# A minibinder against the urease accessory protein UreE

The target is the urease accessory protein UreE from Acidobacteriota, possibly just one domain of it.

Target sequence: MEMFRTLVKTDALAVENRMVAVRYFELRTLRGARRYSAEILLGPGDRIILDDDSVTNLEARTTCLVPATLHSRMLARAVAAA

Starting binder sequence: EEEEEEEERRRRRIRRLLIAAMRALIPLQELGGGDPDIRRYFLREAAFLLRAMKKYYRLLKEKGADEDEIAELRSLKKFFKRYVKKVKN

Predicted complex (target, then binder):
């Protein structure tokens, strides 16, 4: 028996005219322990999941990770097309 | 004339994206540096960015770009390569 997963926050991050959805979840065990998870939806079948004890830490990491990933991918395409 | 201006726009876009990617990766590592998953992710993306810098450097030399532009890229690559090496240690 796993645990209860509750959506606590949804966010959308804009990078270079793309919108990236982020969903934050609270994970509770039967013993009351709490963890948090962020699901970052980069595209169809393309997502990153981060776990942390703090939603604030997840938000900070997500805010950095999404632009880093998208700019790297845009750069790769721009360099390859050149 | 129009081809030349489009090529310049393309080079400016690549430079902007390269700086943006680097500026985003460093805070990611500084904020999450103790998390092995973030460190692993950072190292993967950093290696990709360094490879892109190398490819872009070759492009600038092939196109006869201004020496100041080439020197700037060389400095950025050297700086970031040093940073990545520090993170690996």
């Amino acid at each position: 028996m796993e645990m209860f997963r509750t959506l606590v926050k949804t966010d959308a991050l804009a990078v270079e005219n793309r919108m990236v959805a982020v969903r934050y979840f609270e994970l509770r065990t039967l013993r009351g322990a709490r963890r948090y998870s962020a699901e970052i939806l980069l595209g169809p079948g393309d997502r990153i999941i981060l776990d942390d004890d703090s939603v604030t830490n997840l938000e900070a990491r997500t805010t950095c990770l999404v632009p880093a990933t998208l700019h790297s991918r845009m750069l790769a395409r721009a360099v390859a097309a050149a | 004339e129009e081809e030349e201006e489009e090529e310049e726009r393309r080079r400016r876009r690549i430079r902007r994206l390269l700086i943006a990617a680097m500026r985003a990766l460093i805070p990611l590592q500084e904020l999450g540096g103790g998390d092995p998953d973030i460190r692993r992710y950072f190292l993967r993306e950093a290696a990709f960015l360094l490879r892109a810098m190398k490819k872009y450097y070759r492009l600038l030399k092939e196109k006869g770009a201004d020496e100041d532009e080439i020197a700037e890229l060389r400095s950025l690559k050297k700086f970031f390569k040093r940073y990545v090496k520090k993170v690996k240690n």

All structures and binding changes described here were predicted by a model, not measured.

## The middle of the binder's first helix

Trial 1 changed the binder's Ala24 to Ser, at a position in helix 1 that rested on the target's Pro67 and Ala68. The modelled interaction got stronger, and the variant became the current lead. Serine kept both contacts and formed a hydrogen bond to the target's His71, probably because it adds a hydroxyl with little extra bulk. Farther away, the binder's Lys55 gained a hydrogen bond to the backbone of target Val79.

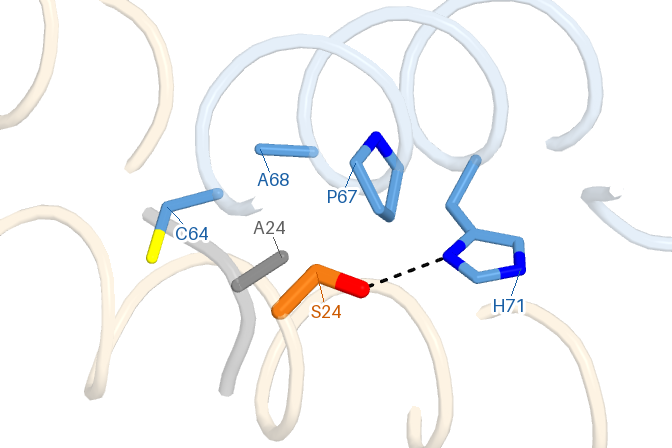
Ala24 to Ser beside target Cys64, Pro67, Ala68 and His71, with the old side chain gray, the new one orange and target residues blue. Dashes in these pictures mark polar contacts in a single prediction; the description keeps to bonds found in a majority of the models.

## The second helix and the target's strands

Trial 2 made three mutations in the binder's helix 2: Asp37 to Gln, Ile38 to Leu and Phe48 to Asn. Asp37 had no lasting contact, Ile38 grazed target Arg61, and Phe48 lay against target Leu75 and Ala76. This variant ranked higher, and all three were carried forward.

Gln37 hydrogen-bonded to the backbone of the target's strand residues Ile49 and Asp51 and packed against its Leu50. Leu38 settled on target Arg61, while Asn48 only brushed target Ser72. The binder's Tyr41 traded a hydrogen bond to target Thr69 for packing on the strand, and Lys55 lost its backbone bond. Engaging the strand may have outweighed these losses, though no single mutation could be credited.

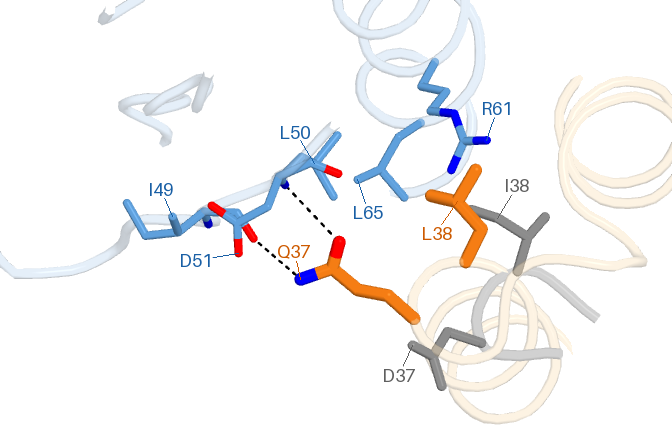
Asp37 to Gln and Ile38 to Leu, with target Ile49, Leu50, Asp51, Arg61 and Leu65.

## The two ends of the interface

Trial 3 combined Arg10 to Lys with Ile14 to Thr, early in helix 1. Arg10 had leaned on target Ala82, and Ile14 on target Ala78 and Val79. The ranking hardly moved, and the current lead stayed. Lys10 found no steady partner and Thr14 made only glancing contacts, suggesting that close packing here contributed little.

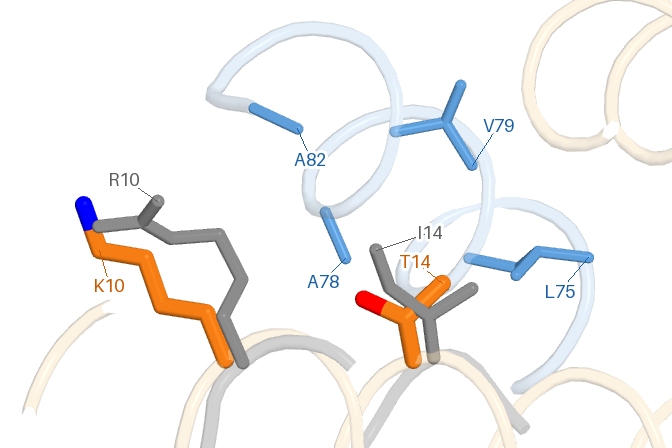
Arg10 to Lys and Ile14 to Thr near target Leu75, Ala78, Val79 and Ala82.

At the other end of helix 1, trial 4 changed Pro27 to Asn and Leu31 to Asn. The proline had skimmed target Cys64, and the leucine had covered target Ala60, Arg61 and Cys64. The modelled interface improved, and both mutations entered the current lead. Each asparagine only grazed Cys64, but the binder's Leu38 now also reached target Leu65. Proline lacks the backbone NH that a helix uses for hydrogen bonding, so replacing it may have let the binder sit better.

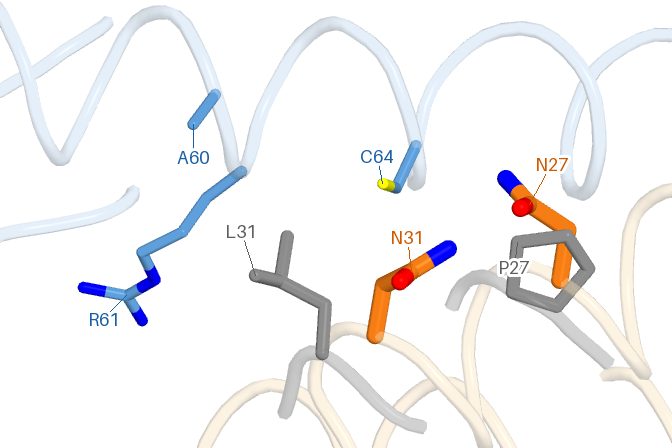
Pro27 to Asn and Leu31 to Asn, alongside target Ala60, Arg61 and Cys64.

Trial 5 changed Tyr56 to Phe, removing the hydroxyl from a helix 2 ring that packed against target Val79. The calculation showed no real preference, so tyrosine stayed. Phenylalanine touched Val79 more lightly, which implied that neither the hydroxyl nor a snug fit was essential.

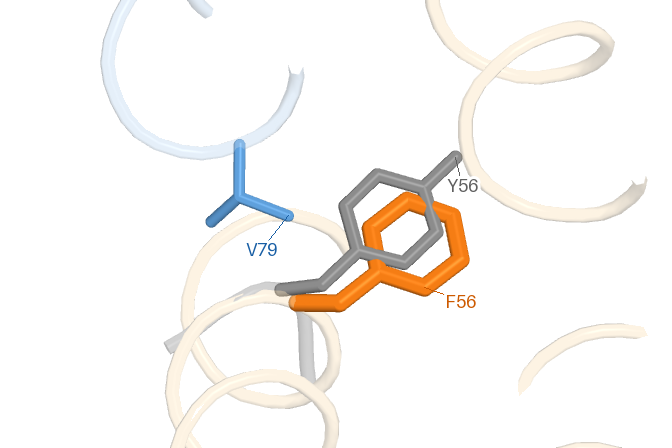
Tyr56 to Phe next to target Val79.

## The faces of both helices

Trial 6 brought together Leu38 to Pro, Leu49 to His and Lys55 to Arg in helix 2. Leu38 had nestled among target Leu50, Arg61 and Leu65, Leu49 had brushed target Leu75, and Lys55 had rested on target Val79. The result was a poorer predicted binder and was discarded.

His49 and Arg55 kept their predecessors' contacts, but Pro38 made no steady ones. The binder's Gln37 and Ala52 also lost packing, and its Glu45 lost a hydrogen bond to target Ser72. Proline was the likeliest cause, since it removed a well-placed side chain and can distort a helix.

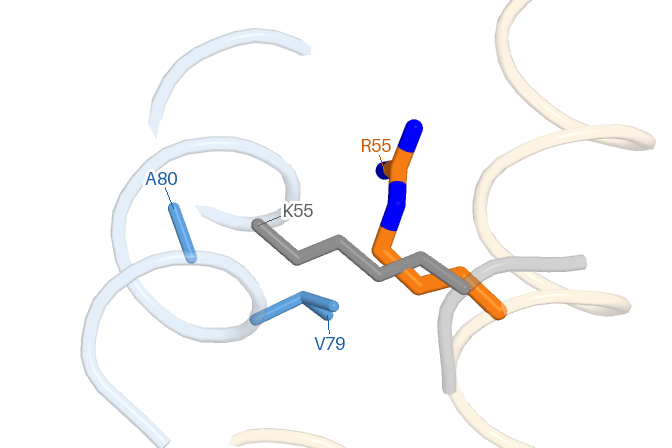
Lys55 to Arg, with target Val79 and Ala80.

In trial 7 the mutations were Leu18 to Phe, Ala20 to Phe and Leu38 to Ile. Leu18 had touched target Leu75, Ala20 had touched target His71, and Leu38 had bridged target Leu50, Arg61 and Leu65. The variant ranked lower, and none was kept.

Both rings retained the old contacts, and Phe18 added target Val79, but Ile38 held only Arg61. The salt bridge between binder Arg16 and target Glu16 broke, and binder Asp35 came close to the like-charged target Asp52. The bulky rings may have shifted helix 1, or isoleucine, which branches nearer the backbone, may have fitted less well.

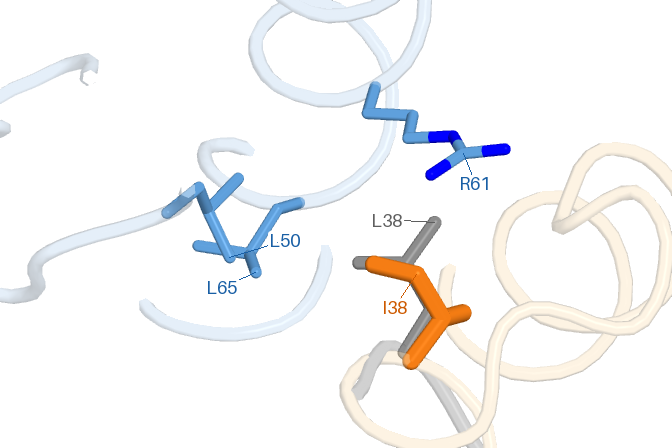
Leu38 to Ile among target Leu50, Arg61 and Leu65.

## Along the target's last helix and beside it

Trial 8 made the single mutation Arg10 to Met, where the binder met target Ala82. The calculation strongly disfavored it, and arginine stayed. The model could no longer place the binder with confidence. Losing the Ala82 contact did not explain this, since the Lys10 variant had lost it harmlessly. This position may simply need a polar side chain.

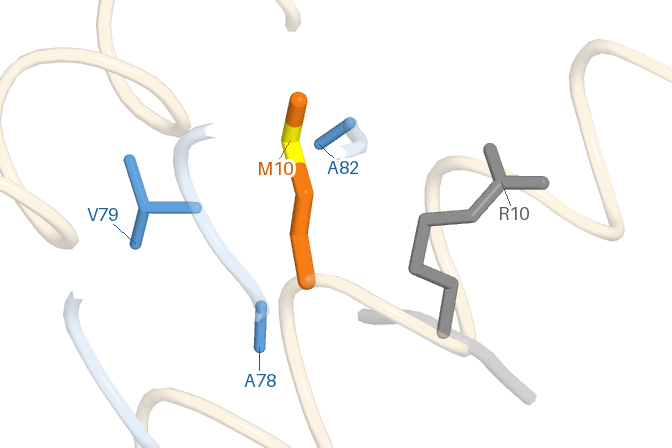
Arg10 to Met, laid onto the current lead's pose, with target Ala78, Val79 and Ala82.

Trial 9 joined Arg10 to Gln with two helix 2 mutations, Glu45 to Thr and Ala52 to Ser. Arg10 had touched target Ala82, and Ala52 target Leu75. Glu45 had made a hydrogen bond to target Ser72 and a salt bridge to target Arg73. Predicted binding was essentially unchanged, and the current lead was retained.

Gln10 grazed Ala82, Ser52 stayed on Leu75, and Thr45 merely brushed target Ala68 and Ser72. In this combination, at least, neither the charge at position 10 nor the Glu45 salt bridge appeared necessary.

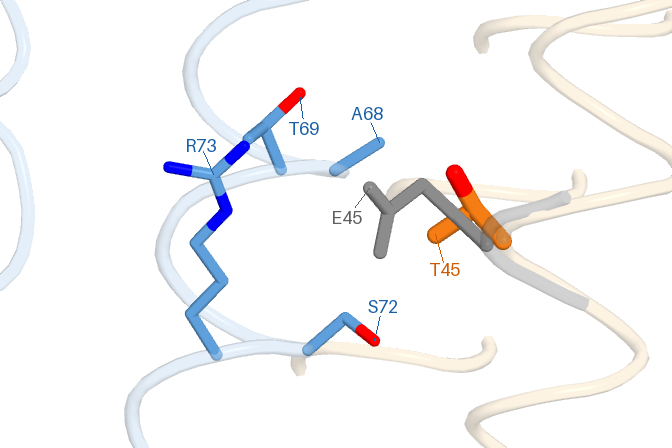
Glu45 to Thr near target Ala68, Thr69, Ser72 and Arg73.

Trial 10 changed Glu45 to Asp, shortening by one carbon the side chain that bonded to target Ser72 and Arg73. The modelled interface deteriorated sharply, and the mutation was dropped. No reliable binding pose emerged. Because threonine had been tolerated, a lost salt bridge was not explanation enough. Aspartate may have held its charge too near the backbone to find a partner, and it also tends to destabilize the middle of a helix.

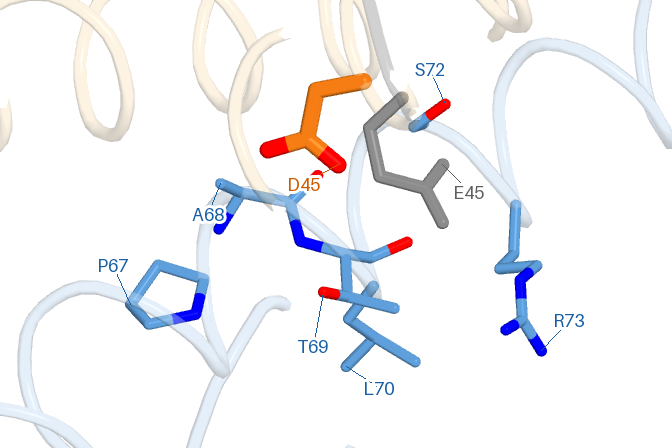
Glu45 to Asp, overlaid on the current lead's pose, with target Ala68, Thr69, Ser72 and Arg73.

Trial 11 tested Ala52 to Ser by itself, at the binder's contact with target Leu75. It ranked about level with the current lead and was not adopted. Serine packed on Leu75 as alanine had, so either small residue seemed to fit.

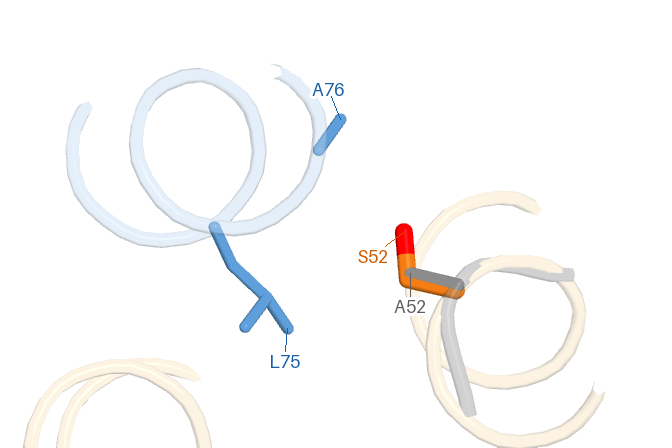
Ala52 to Ser facing target Leu75 and Ala76.

Trial 12 combined Asn31 to Gln, Tyr41 to Gln and Asn48 to Leu. The asparagines had lightly touched target Cys64 and Ser72, respectively, while Tyr41 had packed on target Ile48 and Leu65. The modelled interaction was about as strong as before, so the current lead stood. Gln31 sat more firmly on Cys64, Leu48 skimmed target Ser72 and Arg73, and Gln41 kept both of tyrosine's contacts. A long, neutral side chain could apparently stand in for the ring.

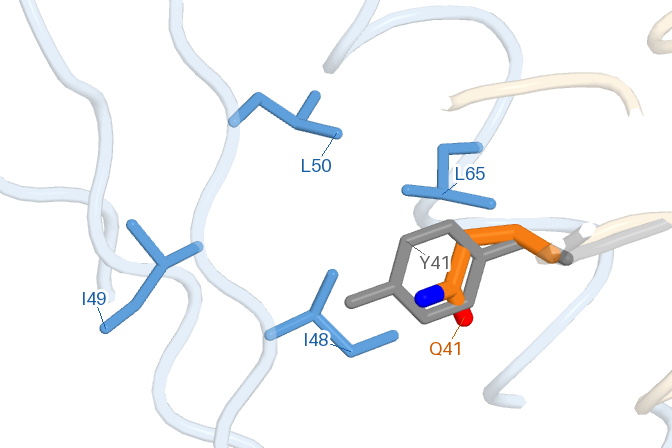
Tyr41 to Gln, with target Ile48, Ile49, Leu50 and Leu65.

Trial 13 paired Tyr41 to Glu with Glu45 to Ala, altering the residue that packed on target Ile48 and Leu65 and the one that bonded to target Ser72 and Arg73. This was a far poorer predicted binder and was set aside. Its placement on the target became uncertain. Glutamate resembles the tolerated glutamine in shape, so a charge against hydrophobic residues was a plausible cause, but Ala45 could also have contributed.

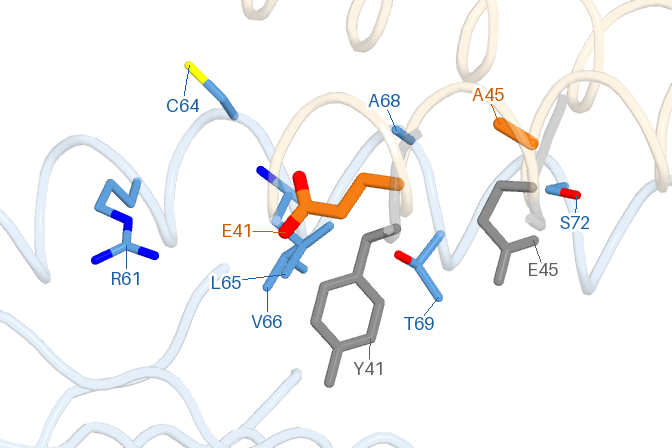
Tyr41 to Glu and Glu45 to Ala, placed on the current lead's pose, near target Arg61, Leu65, Ala68, Thr69 and Ser72.

## Packing from the target's Leu50 to Ala82

Trial 14 changed Leu17 to Arg, where helix 1 lay against target Met74 and Leu75. The modelled interaction got weaker, and leucine was kept. Arginine still packed on both, but the binder lost Arg16's salt bridge to target Glu16 and Ser24's hydrogen bond to target His71. A long, charged residue on this nonpolar patch probably nudged its neighbors out of position.

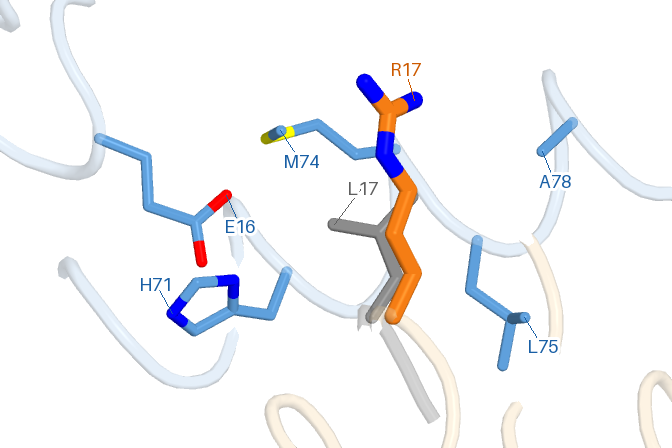
Leu17 to Arg amid target Glu16, His71, Met74, Leu75 and Ala78.

Trial 15 made the mutations Arg10 to Ile and Tyr56 to Leu, at the contacts with target Ala82 and Val79, respectively. The variant ranked far lower and was not carried forward. The model found no convincing pose. This echoed the result with methionine, another nonpolar residue at position 10, although losing the ring at position 56 may have mattered too.

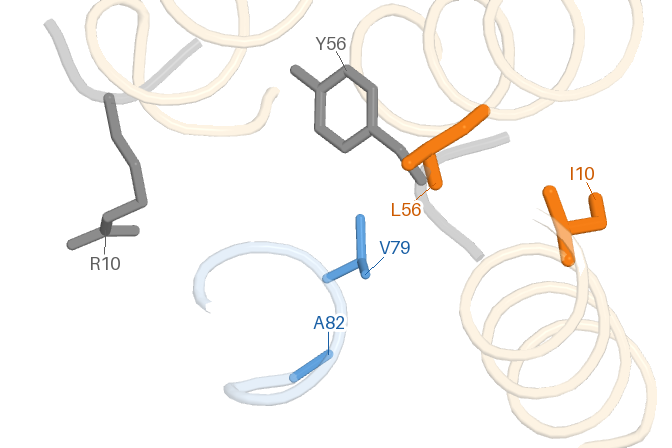
Arg10 to Ile and Tyr56 to Leu, with target Val79 and Ala82.

Trial 16 changed Leu38 to Ala, trimming the side chain that lay among target Leu50, Arg61 and Leu65. The calculation disfavored it, and the current lead remained. Alanine held none of those contacts. The binder's Gln37 and Tyr41 lost packing on the target's strand, and Tyr56 left target Val79, though Tyr41 regained its bond to target Thr69. This single mutation suggested that Leu38 both filled its own site and supported its neighbors.

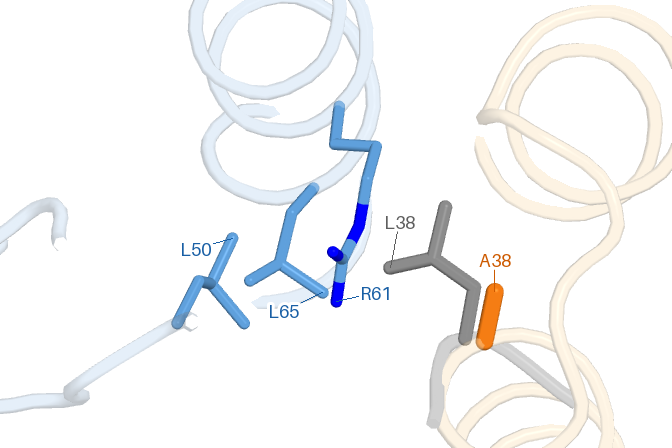
Leu38 to Ala, with target Leu50, Arg61 and Leu65.

In trial 17, the mutation Ala20 to Pro fell in the middle of helix 1, against target His71. The modelled interface deteriorated, so alanine stayed. Proline kept the His71 contact, and only the distant packing of binder Tyr56 on target Val79 disappeared. The contacts explained little, and strain in the helix was a more plausible reason.

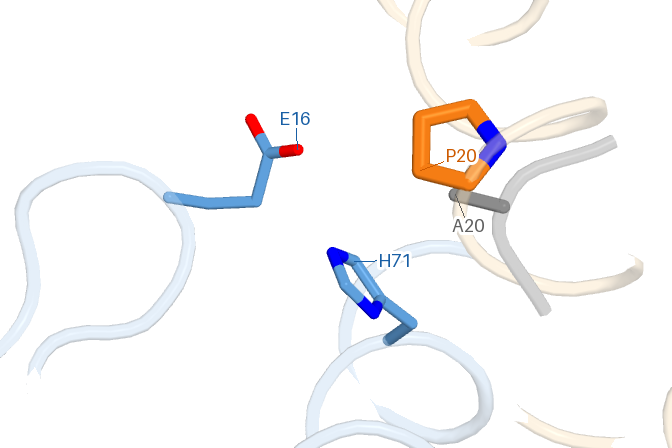
Ala20 to Pro near target Glu16 and His71.

Trial 18 combined Asn27 to Pro and Asn31 to Leu, both starting residues, with Tyr56 to Phe. The asparagines had grazed target Cys64, and the tyrosine had packed on target Val79. The variant ranked lower and was dropped.

Pro27 brushed Cys64, Phe56 brushed Val79, and Leu31 again covered target Ala60, Arg61 and Cys64. However, binder Leu28 lost target Ala68, and Leu38 lost target Leu65. Since Phe56 alone had been neutral, the restored pair was probably responsible, gaining local contacts at the expense of packing nearby.

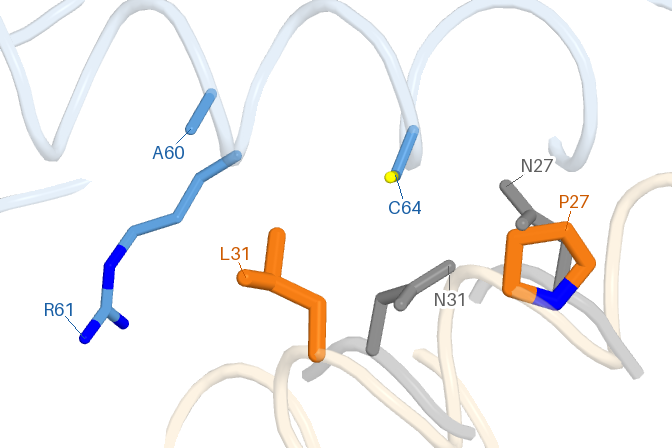
Asn27 to Pro and Asn31 to Leu beside target Ala60, Arg61 and Cys64.

Trial 19 changed Ser24 to Val and Arg44 to Tyr. Ser24 had packed on target Pro67 and Ala68 and hydrogen-bonded to target His71, while Arg44, in helix 2, had sat near the like-charged target Arg73. The modelled interaction became much weaker, and neither mutation was kept.

Val24 touched all three of serine's partners but could not form the hydrogen bond, and Tyr44 had no steady contact. Valine's branched side chain may have crowded a site suited to serine, though the two mutations were not tested separately.

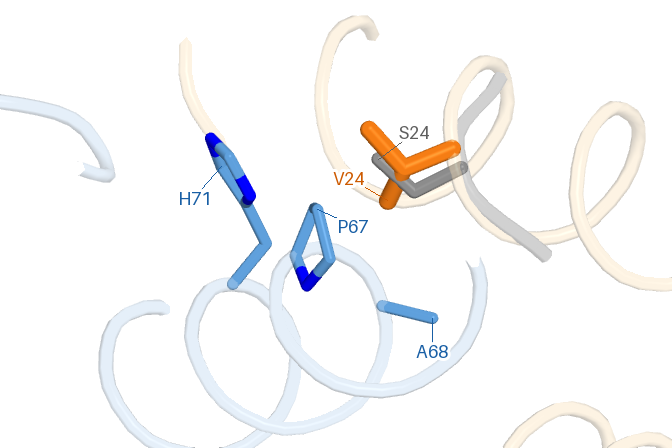
Ser24 to Val against target Pro67, Ala68 and His71.

## The complete interface

The best design overall came from trial 4. It carried Ser24, Asn27, Asn31, Gln37, Leu38 and Asn48, ranked far above the starting binder, and had a confidently predicted interface.

Final binder sequence: EEEEEEEERRRRRIRRLLIAAMRSLINLQENGGGDPQLRRYFLREAANLLRAMKKYYRLLKEKGADEDEIAELRSLKKFFKRYVKKVKN

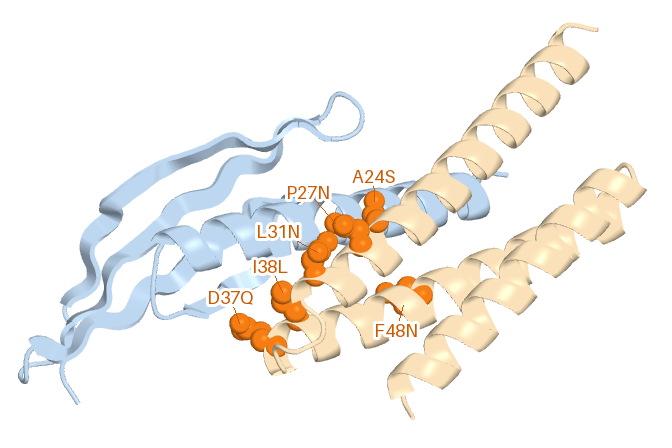
The whole final complex, with the target pale blue, the binder pale orange and the side chains that differ from the start as orange spheres.

Against this target, the predictions favor two helices with mostly hydrophobic packing and a few well-placed polar groups. The clearest support was for a small hydroxyl-bearing residue at binder position 24, bonding to target His71, and for leucines at 17 and 38. Leu17 covered target Met74 and Leu75, and Leu38 fitted among target Leu50, Arg61 and Leu65.

The preferred design also used Gln37 to bond to the target's strand backbone, a long neutral residue at 41 against target Ile48 and Leu65, and small residues at 20 and 52. Its asparagines at 27 and 31 ranked above the original proline and leucine as a pair. Binder Arg16, Asp35 and Glu45 formed salt bridges with target Glu16, Arg61 and Arg73, respectively, although Thr45 was tolerated in one combination.

The predictions argue for keeping position 10 polar and for avoiding aspartate at 45, proline within the helices, and charges on the nonpolar patches facing 17 and probably 41. Extra contacts at a mutated residue were not enough for a better predicted binder when they came with losses elsewhere in the interface.